# Mutating a minibinder against dUTPase

The target is deoxyuridine 5'-triphosphate nucleotidohydrolase (dUTPase): MSTSLAVVRLDPDLPLPSRAHDGDAGVDLYSAQDVELGPGERALVPTGVAVAIPHGMVGLIHPRSGLAARVGLSIVNTPGTVDAGYRGEIKVCLINLDTSTPITIGRGDRIAQLLVQRVELPELVEVTSFDEAGLADTTRGDGGYGSSGGHASL

The starting design is an 83-residue minibinder: SARADSMGRVADQVYNRWDRYADEGGSLADVDGHYQRIYDDIVAMLDRADLTPAQRADLLAIARRDLTNLKKAFEQYVARQQQ

Predicted starting complex, target first:
């Protein structure tokens, strides 16, 4: 069982993604290019890296809270999903939510963070009702203790 | 590389310290002082890095660009709070 994430730096002049502090959930992603976003504009911005997310895990692309709070910079599809099979360059669809002020992003700026977490990939099993499947609330009828308001699941 | 590693450290100094300044209620009156303190720390950090003079100059230019942008972002943030 490995806890490492293989990373290819497609743009070797950019910093390797890293955590600003030990224990941070996300690693910083950097912009590979200069871009200016006018009010309401969006652009797909390359990060210069690719990752090999293991089976059973998912990558999530989140905005950085500081940038979002200050200037209205966001990500169109946050959290962006990076599937375990994806090997292409991570690109971030940035959007300027401000109504009047442009946002300037320089190459090497921190534009997003990548979180990698375990994800369950359950098979879906159709049931006709939760009662028939034995997944009903345990507050049934006169037979229940703690009567109304009690709820249980598996 | 030393240049790529140093670029990351510049970004850490700039973004983390401006974020903290905003979070801790930093004064609009001290923004130029805050800018200068970060810049001076970056200069000292880059002087210790294994960089060519051209690489150092480039990274200092990036630092000034980013510091200016984050100072503007902070000023806009405070202005919106005062309405």
């Amino acid at each position: 069982m490995s806890t490492s994430l293989a990373v290819v730096r497609l743009d070797p002049d950019l910093p390797l993604p890293s955590r600003a502090h030990d224990g941070d959930a996300g690693v910083d992603l950097y912009s590979a290019q200069d871009v200016e976003l006018g009010p309401g504009e969006r652009a797909l911005v390359p990060t210069g890296v690719a990752v090999a997310i293991p089976h059973g895990m998912v990558g999530l692309i989140h905005p950085r809270s500081g940038l979002a709070a200050r200037v209205g910079l966001s990500i169109v599809n946050t959290p962006g999903t990076v599937d375990a099979g994806y090997r292409g360059e991570i690109k971030v669809c940035l959007i300027n939510l401000d109504t009047s002020t442009p946002i300037t992003i320089g190459r090497g700026d921190r534009i997003a963070q990548l979180l990698v977490q375990r994800v369950e990939l359950p098979e879906l099993v159709e049931v006709t009702s939760f009662d028939e499947a034995g997944l009903a609330d345990t507050t049934r009828g006169d037979g229940g203790y703690g009567s109304s308001g009690g709820h249980a699941s598996l | 590389s030393a240049r790529a590693d140093s670029m990351g450290r510049v970004a850490d100094q700039v973004y983390n310290r401006w974020d903290r300044y905003a979070d801790e209620g930093g004064s609009l009156a001290d923004v130029d002082g805050h800018y200068q303190r970060i810049y001076d720390d970056i200069v000292a950090m880059l002087d210790r890095a294994d960089l060519t003079p051209a690489q150092r100059a480039d990274l200092l230019a990036i630092a000034r660009r980013d510091l200016t942008n984050l100072k503007k972002a902070f000023e806009q943030y405070v202005a919106r709070q005062q309405q």

The site is built mostly from target loops. The binder's first helix lies against target P15, R64, G66, D109 and R110, while its third helix meets G106, R107 and D109.

All structures and binding outcomes here are computed, and none is measured. Each mutant is compared with the baseline, the best design so far. Mutations always refer to the binder.

## Y15L and R65K

Binder Y15, on helix 1, rests against target R64, D109 and R110. On helix 3, R65 touches target G106, hydrogen-bonds to the R107 backbone and pairs with D109. Can leucine at 15 and lysine at 65 do these jobs?

Computed binding goes down, and the binder's placement becomes uncertain. Lysine keeps the charge but may not reproduce arginine's hydrogen bonding, although either mutation could be responsible.

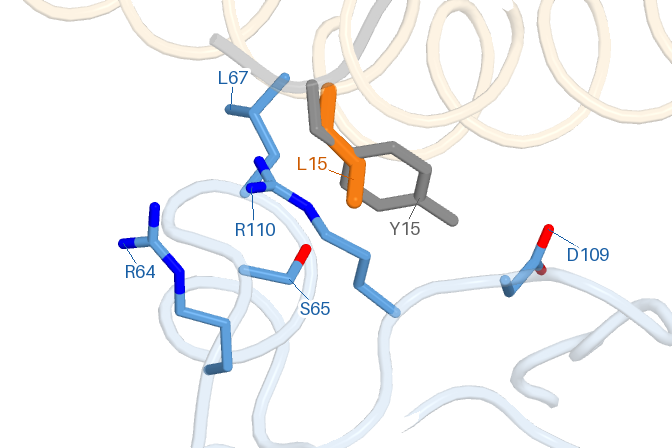
Y15L, with the old side chain gray, the new one orange, and target residues including R64, D109 and R110 blue. In every panel, a dashed line is a polar contact in that particular model; the discussion ignores those that don't recur across predictions.

## D19E

Binder D19, on helix 1, forms a salt bridge with target R64 and touches G66. What happens when this acid grows by one carbon?

Computed binding is about unchanged, so the baseline stays. The mutant's pose is unreliable, but keeping the negative charge may be enough here.

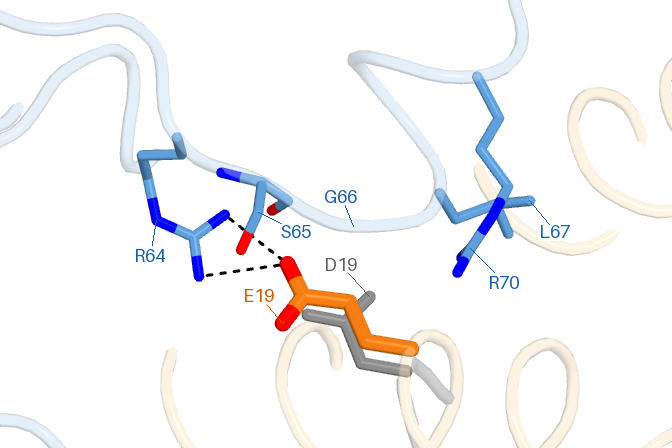
D19E beside target R64, G66 and R70.

## M7T

Binder M7, early in helix 1, leans on target P15. How does a short, polar threonine fare?

The mutant is a poorer predicted binder, with no well-defined pose. Threonine probably lacks methionine's reach, and its branched shape is less suited to a helix.

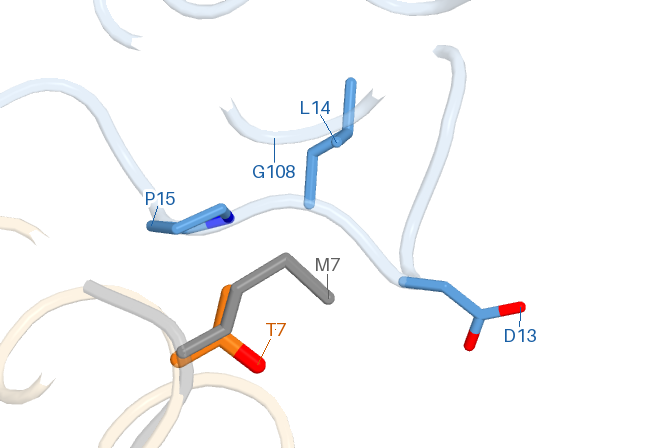
M7T laid onto the baseline pose, near target L14, P15 and G108.

## W18F and D19M

Binder W18 has no consistent partner, while D19 pairs with target R64. What follows from a smaller ring at 18 and a nonpolar chain at 19?

The pair is computed to be unfavorable, and its contacts cannot be assigned. Losing the acid is a plausible cause, though the two effects are not separated.

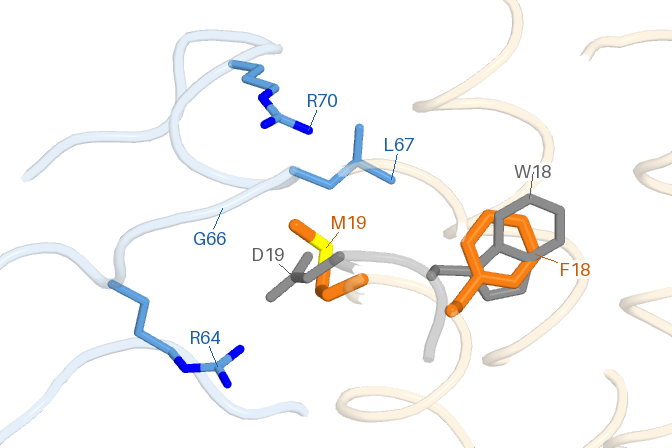
W18F and D19M with target R64, G66 and L67.

## A4F

Binder A4, on helix 1, only grazes target R9 and the loop from P12 to P15. What does a bulky phenylalanine do there?

It is predicted to destabilize the complex. No dependable pose emerges, but the ring may need more room than this loop allows.

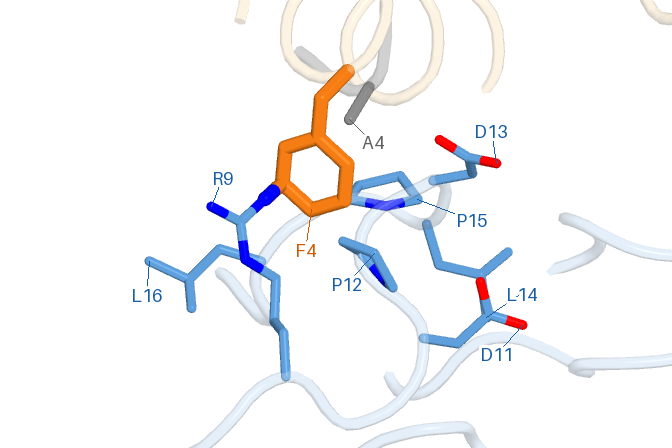
A4F beside target R9, D13 and P15.

## R3Y

One position earlier, binder R3 brushes target D13. What comes of trading its positive charge for tyrosine?

Computed binding goes up, and this mutant becomes the baseline. Y3 settles against target D13, and far away binder Y77 gains contact with target L67. The ring may offer a steadier surface than flexible arginine does.

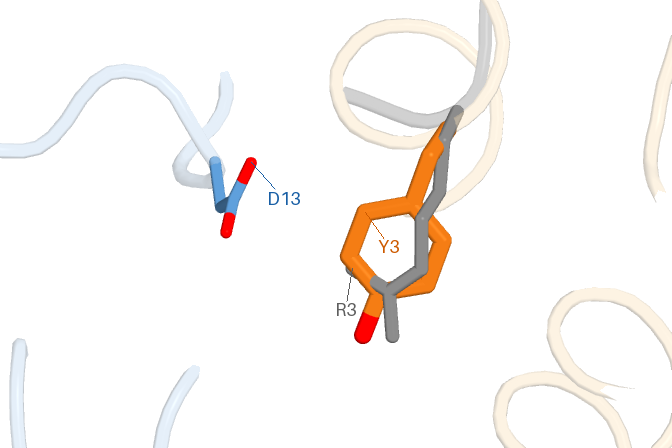
R3Y next to target D13.

## W18V and D19R

In the new baseline, binder W18 lies against target L67, while D19 touches G66 and hydrogen-bonds to the L67 backbone. What if 18 shrinks to valine and 19 becomes arginine?

Computed binding goes down sharply, leaving the pose unresolved. Arginine cannot accept a hydrogen bond as aspartate does and may be repelled by target R64, while valine may lose packing.

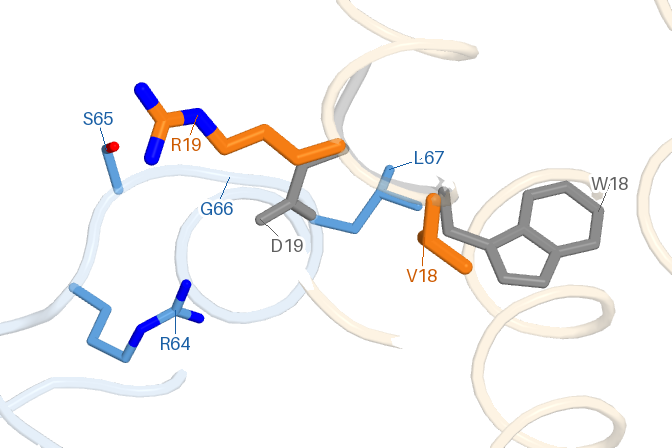
W18V and D19R laid onto the baseline pose, near target R64, G66 and L67.

## R65I and Q76Y

Binder R65 now bridges target D34 and D109, while Q76, further along helix 3, skims target V71 and T101. How do isoleucine at 65 and tyrosine at 76 compare?

This is a far poorer predicted binder, and it cannot be placed reliably. Losing arginine's salt bridges is a likely cost, but tyrosine may contribute.

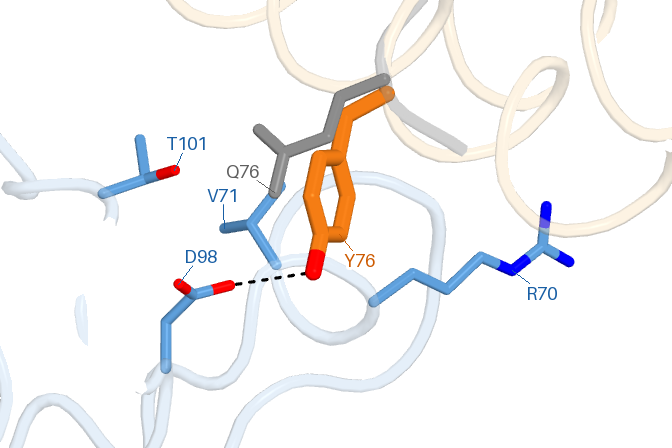
Q76Y among target R70, V71, D98 and T101.

## G8E and D19A

Binder G8, on helix 1, sits at the edge of target P15 and Y30, and D19 holds the target L67 backbone. What do glutamate at 8 and alanine at 19 bring?

Together they are predicted to destabilize the complex greatly. The arrangement is uncertain, but glutamate could crowd a close approach, and alanine has no side-chain hydrogen bond to offer.

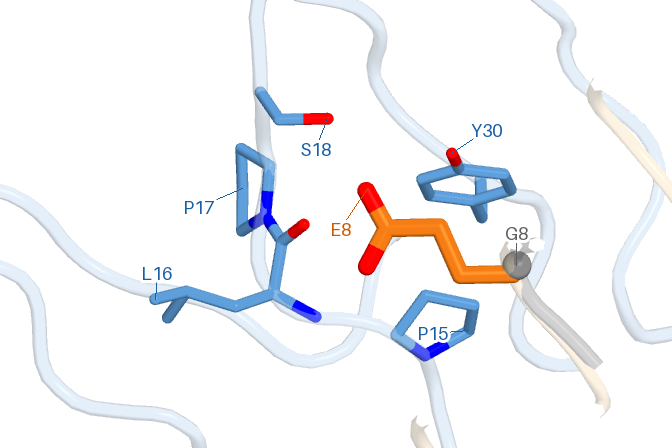
G8E laid onto the baseline pose, near target P15 and Y30.

## R65D

Binder R65 engages target D34, G106, R107 and D109. What happens when its charge is reversed and nothing else changes?

The mutation is computed to be unfavorable, with no settled pose. An acid probably repels the target's aspartates, and the earlier lysine and isoleucine mutants also fit a preference for arginine.

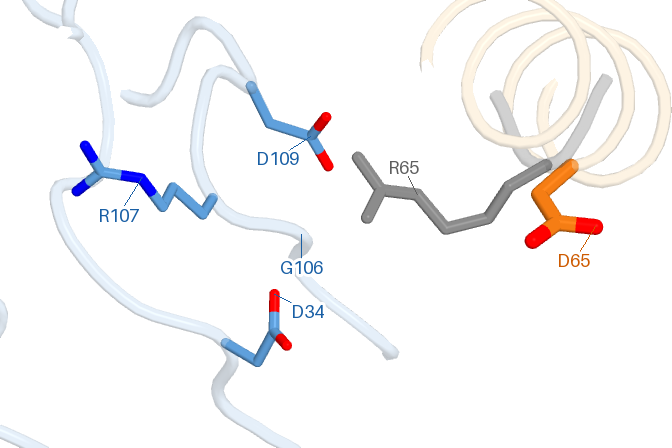
R65D with target D34, G106, R107 and D109.

## D23E and Y77R

Binder D23, on helix 1, pairs with target R70, and Y77, on helix 3, covers target L67 and R70. Do a longer acid at 23 and arginine at 77 suit this patch?

Computed binding goes down steeply, and the docking is unclear. Arginine would put a positive charge beside target R70 in place of an aromatic face, though D23E may share the blame.

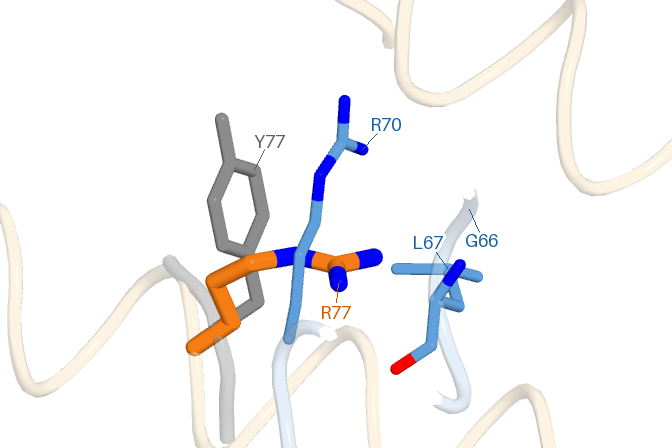
Y77R laid onto the baseline pose, near target G66, L67 and R70.

## A2V and R80Q

Binder A2 makes no lasting contact, while R80, late in helix 3, forms a salt bridge with target D98. What changes with valine at 2 and glutamine at 80?

Computed binding stays about level, and neither mutation is kept. V2 remains unengaged, Q80 only brushes target R70, V71 and D98, and binder A73 gains contact with V71. The bridge may be dispensable, or the new packing may offset its loss.

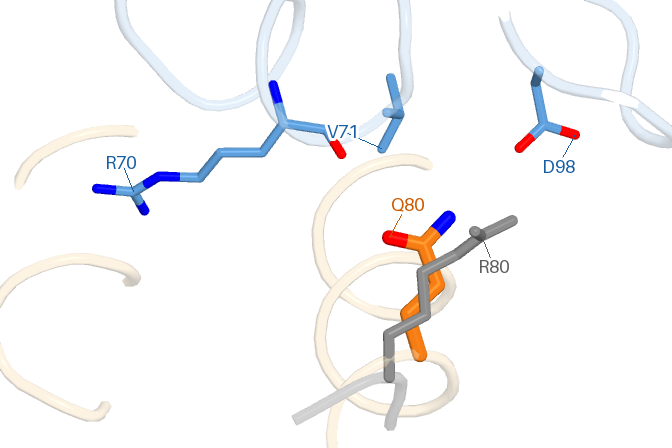
R80Q near target R70, V71 and D98.

## Y15D and W18F

Binder Y15 now rests on target R110, and W18 on target L67. What is the effect of aspartate at 15 with phenylalanine at 18?

The pair is predicted to stabilize the complex and joins the baseline. D15 forms salt bridges with target R64 and R110, while F18 keeps the L67 contact. Matching an acid to these arginines is the likelier source of the gain.

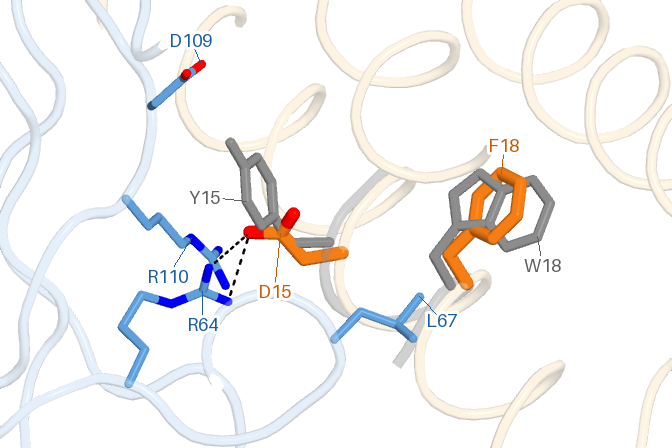
Y15D and W18F with target R64, L67 and R110.

## D12A and L70F

Binder D12, on helix 1, forms a salt bridge with target R110, and L70, on helix 3, touches target L67. Where do alanine at 12 and phenylalanine at 70 lead?

The mutant is a far better predicted binder and becomes the baseline. Yet A12 only grazes target R110, as F70 does L67. Binder N69 and A73 gain contact with target T104 and L67 respectively, while binder A11 leaves R110, and F18 and A22 leave L67. The binder may be reseating, but these contacts do not readily explain so large a gain.

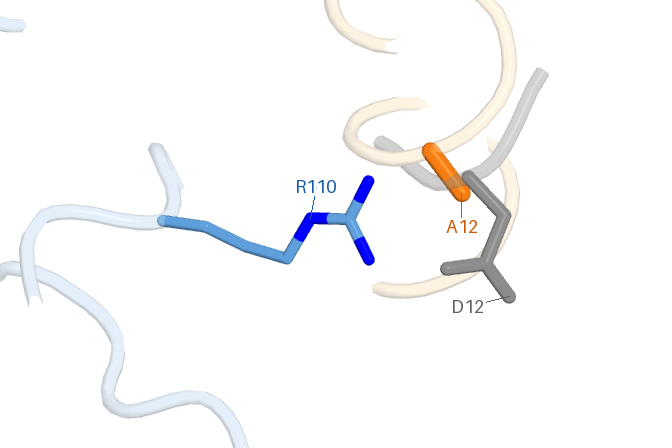
D12A beside target R110.

## A12D and D23E

Binder A12 is scarcely in contact with target R110, and D23 pairs with target R70. What if aspartate returns at 12 while 23 lengthens to glutamate?

The combination is computed to be strongly unfavorable. D12 regains its R110 bridge but sits near the like charge of target D28, and E23 loses the R70 bridge. Either could matter: repulsion would fit the earlier gain with D12A, and both mutants carrying D23E fare badly.

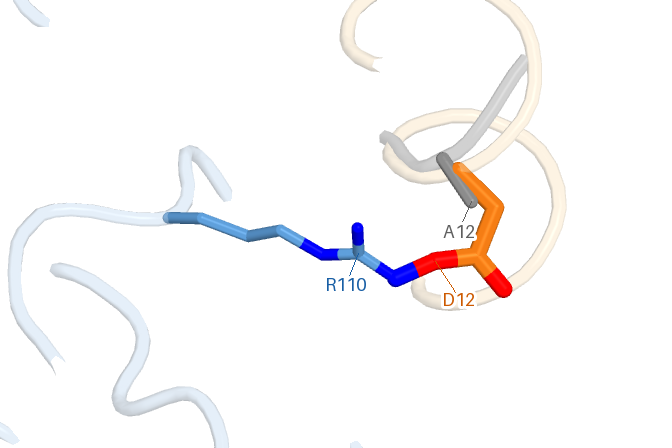
A12D beside target R110.

## M7F and Q76E

Binder M7 nestles among target L14, P15 and G108, and Q76 lies against target T101. How do phenylalanine at 7 and glutamate at 76 perform?

Computed binding goes down. F7 keeps methionine's partners and adds target R107, E76 still meets T101, and binder D15 gains packing against target R110. These contacts leave the decline unexplained.

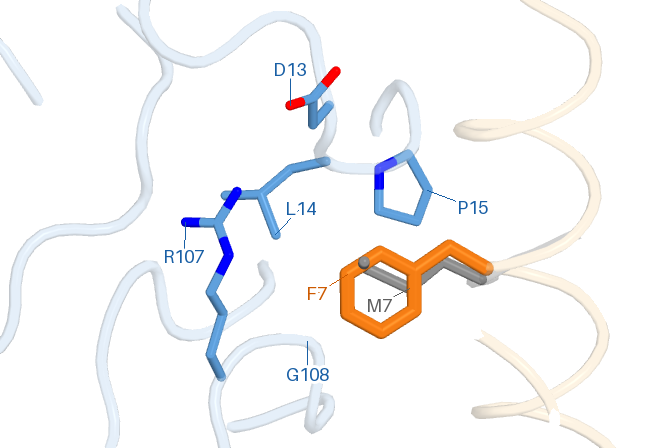
M7F among target L14, P15, R107 and G108.

## D15Y

Binder D15 bridges target R64 and R110. What does restoring tyrosine do, with F18 left in place?

It is predicted to destabilize the complex severely, and the pose becomes doubtful. This mutant isolates position 15, supporting the inference that its negative charge matters to the target's arginines.

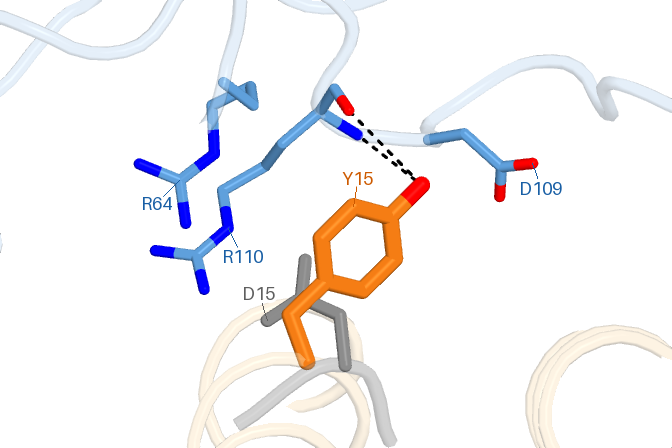
D15Y with target R64, D109 and R110.

## The resulting design

The best design overall, a far better predicted binder than the start, carries R3Y, D12A, Y15D, W18F and L70F: SAYADSMGRVAAQVDNRFDRYADEGGSLADVDGHYQRIYDDIVAMLDRADLTPAQRADLLAIARRDLTNFKKAFEQYVARQQQ

Its interface is modelled with confidence.

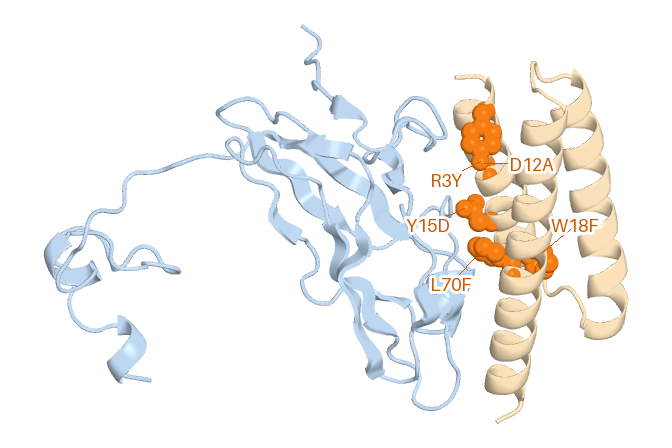
The whole final complex, with the target pale blue, the binder pale orange and the changed side chains as orange spheres.

## What does this target want from a binder?

The predictions favor acids at particular places along binder helix 1. D15, facing target R64 and R110, has the clearest support. D19 holds the target L67 backbone, with glutamate apparently tolerated, and D23 pairs with target R70, where the shorter acid seems safer. On helix 3, they favor arginine at 65 for target D34, D109 and the R107 backbone.

Packing completes the modelled interface. Binder Y3 and a small A4 meet target D13, and the long, flexible M7 fits against L14, P15 and G108. Binder A73 and Y77 cover target L67, while N69 and Q76 meet T104 and T101. Binder R80 appears replaceable.

The predictions argue against bulk at binder position 4, threonine at 7, tyrosine at 15 and an acid at 65. Paired mutations suggest, less firmly, keeping A12 with F70, retaining the acid at 19, and avoiding glutamate at 8 or arginine at 77.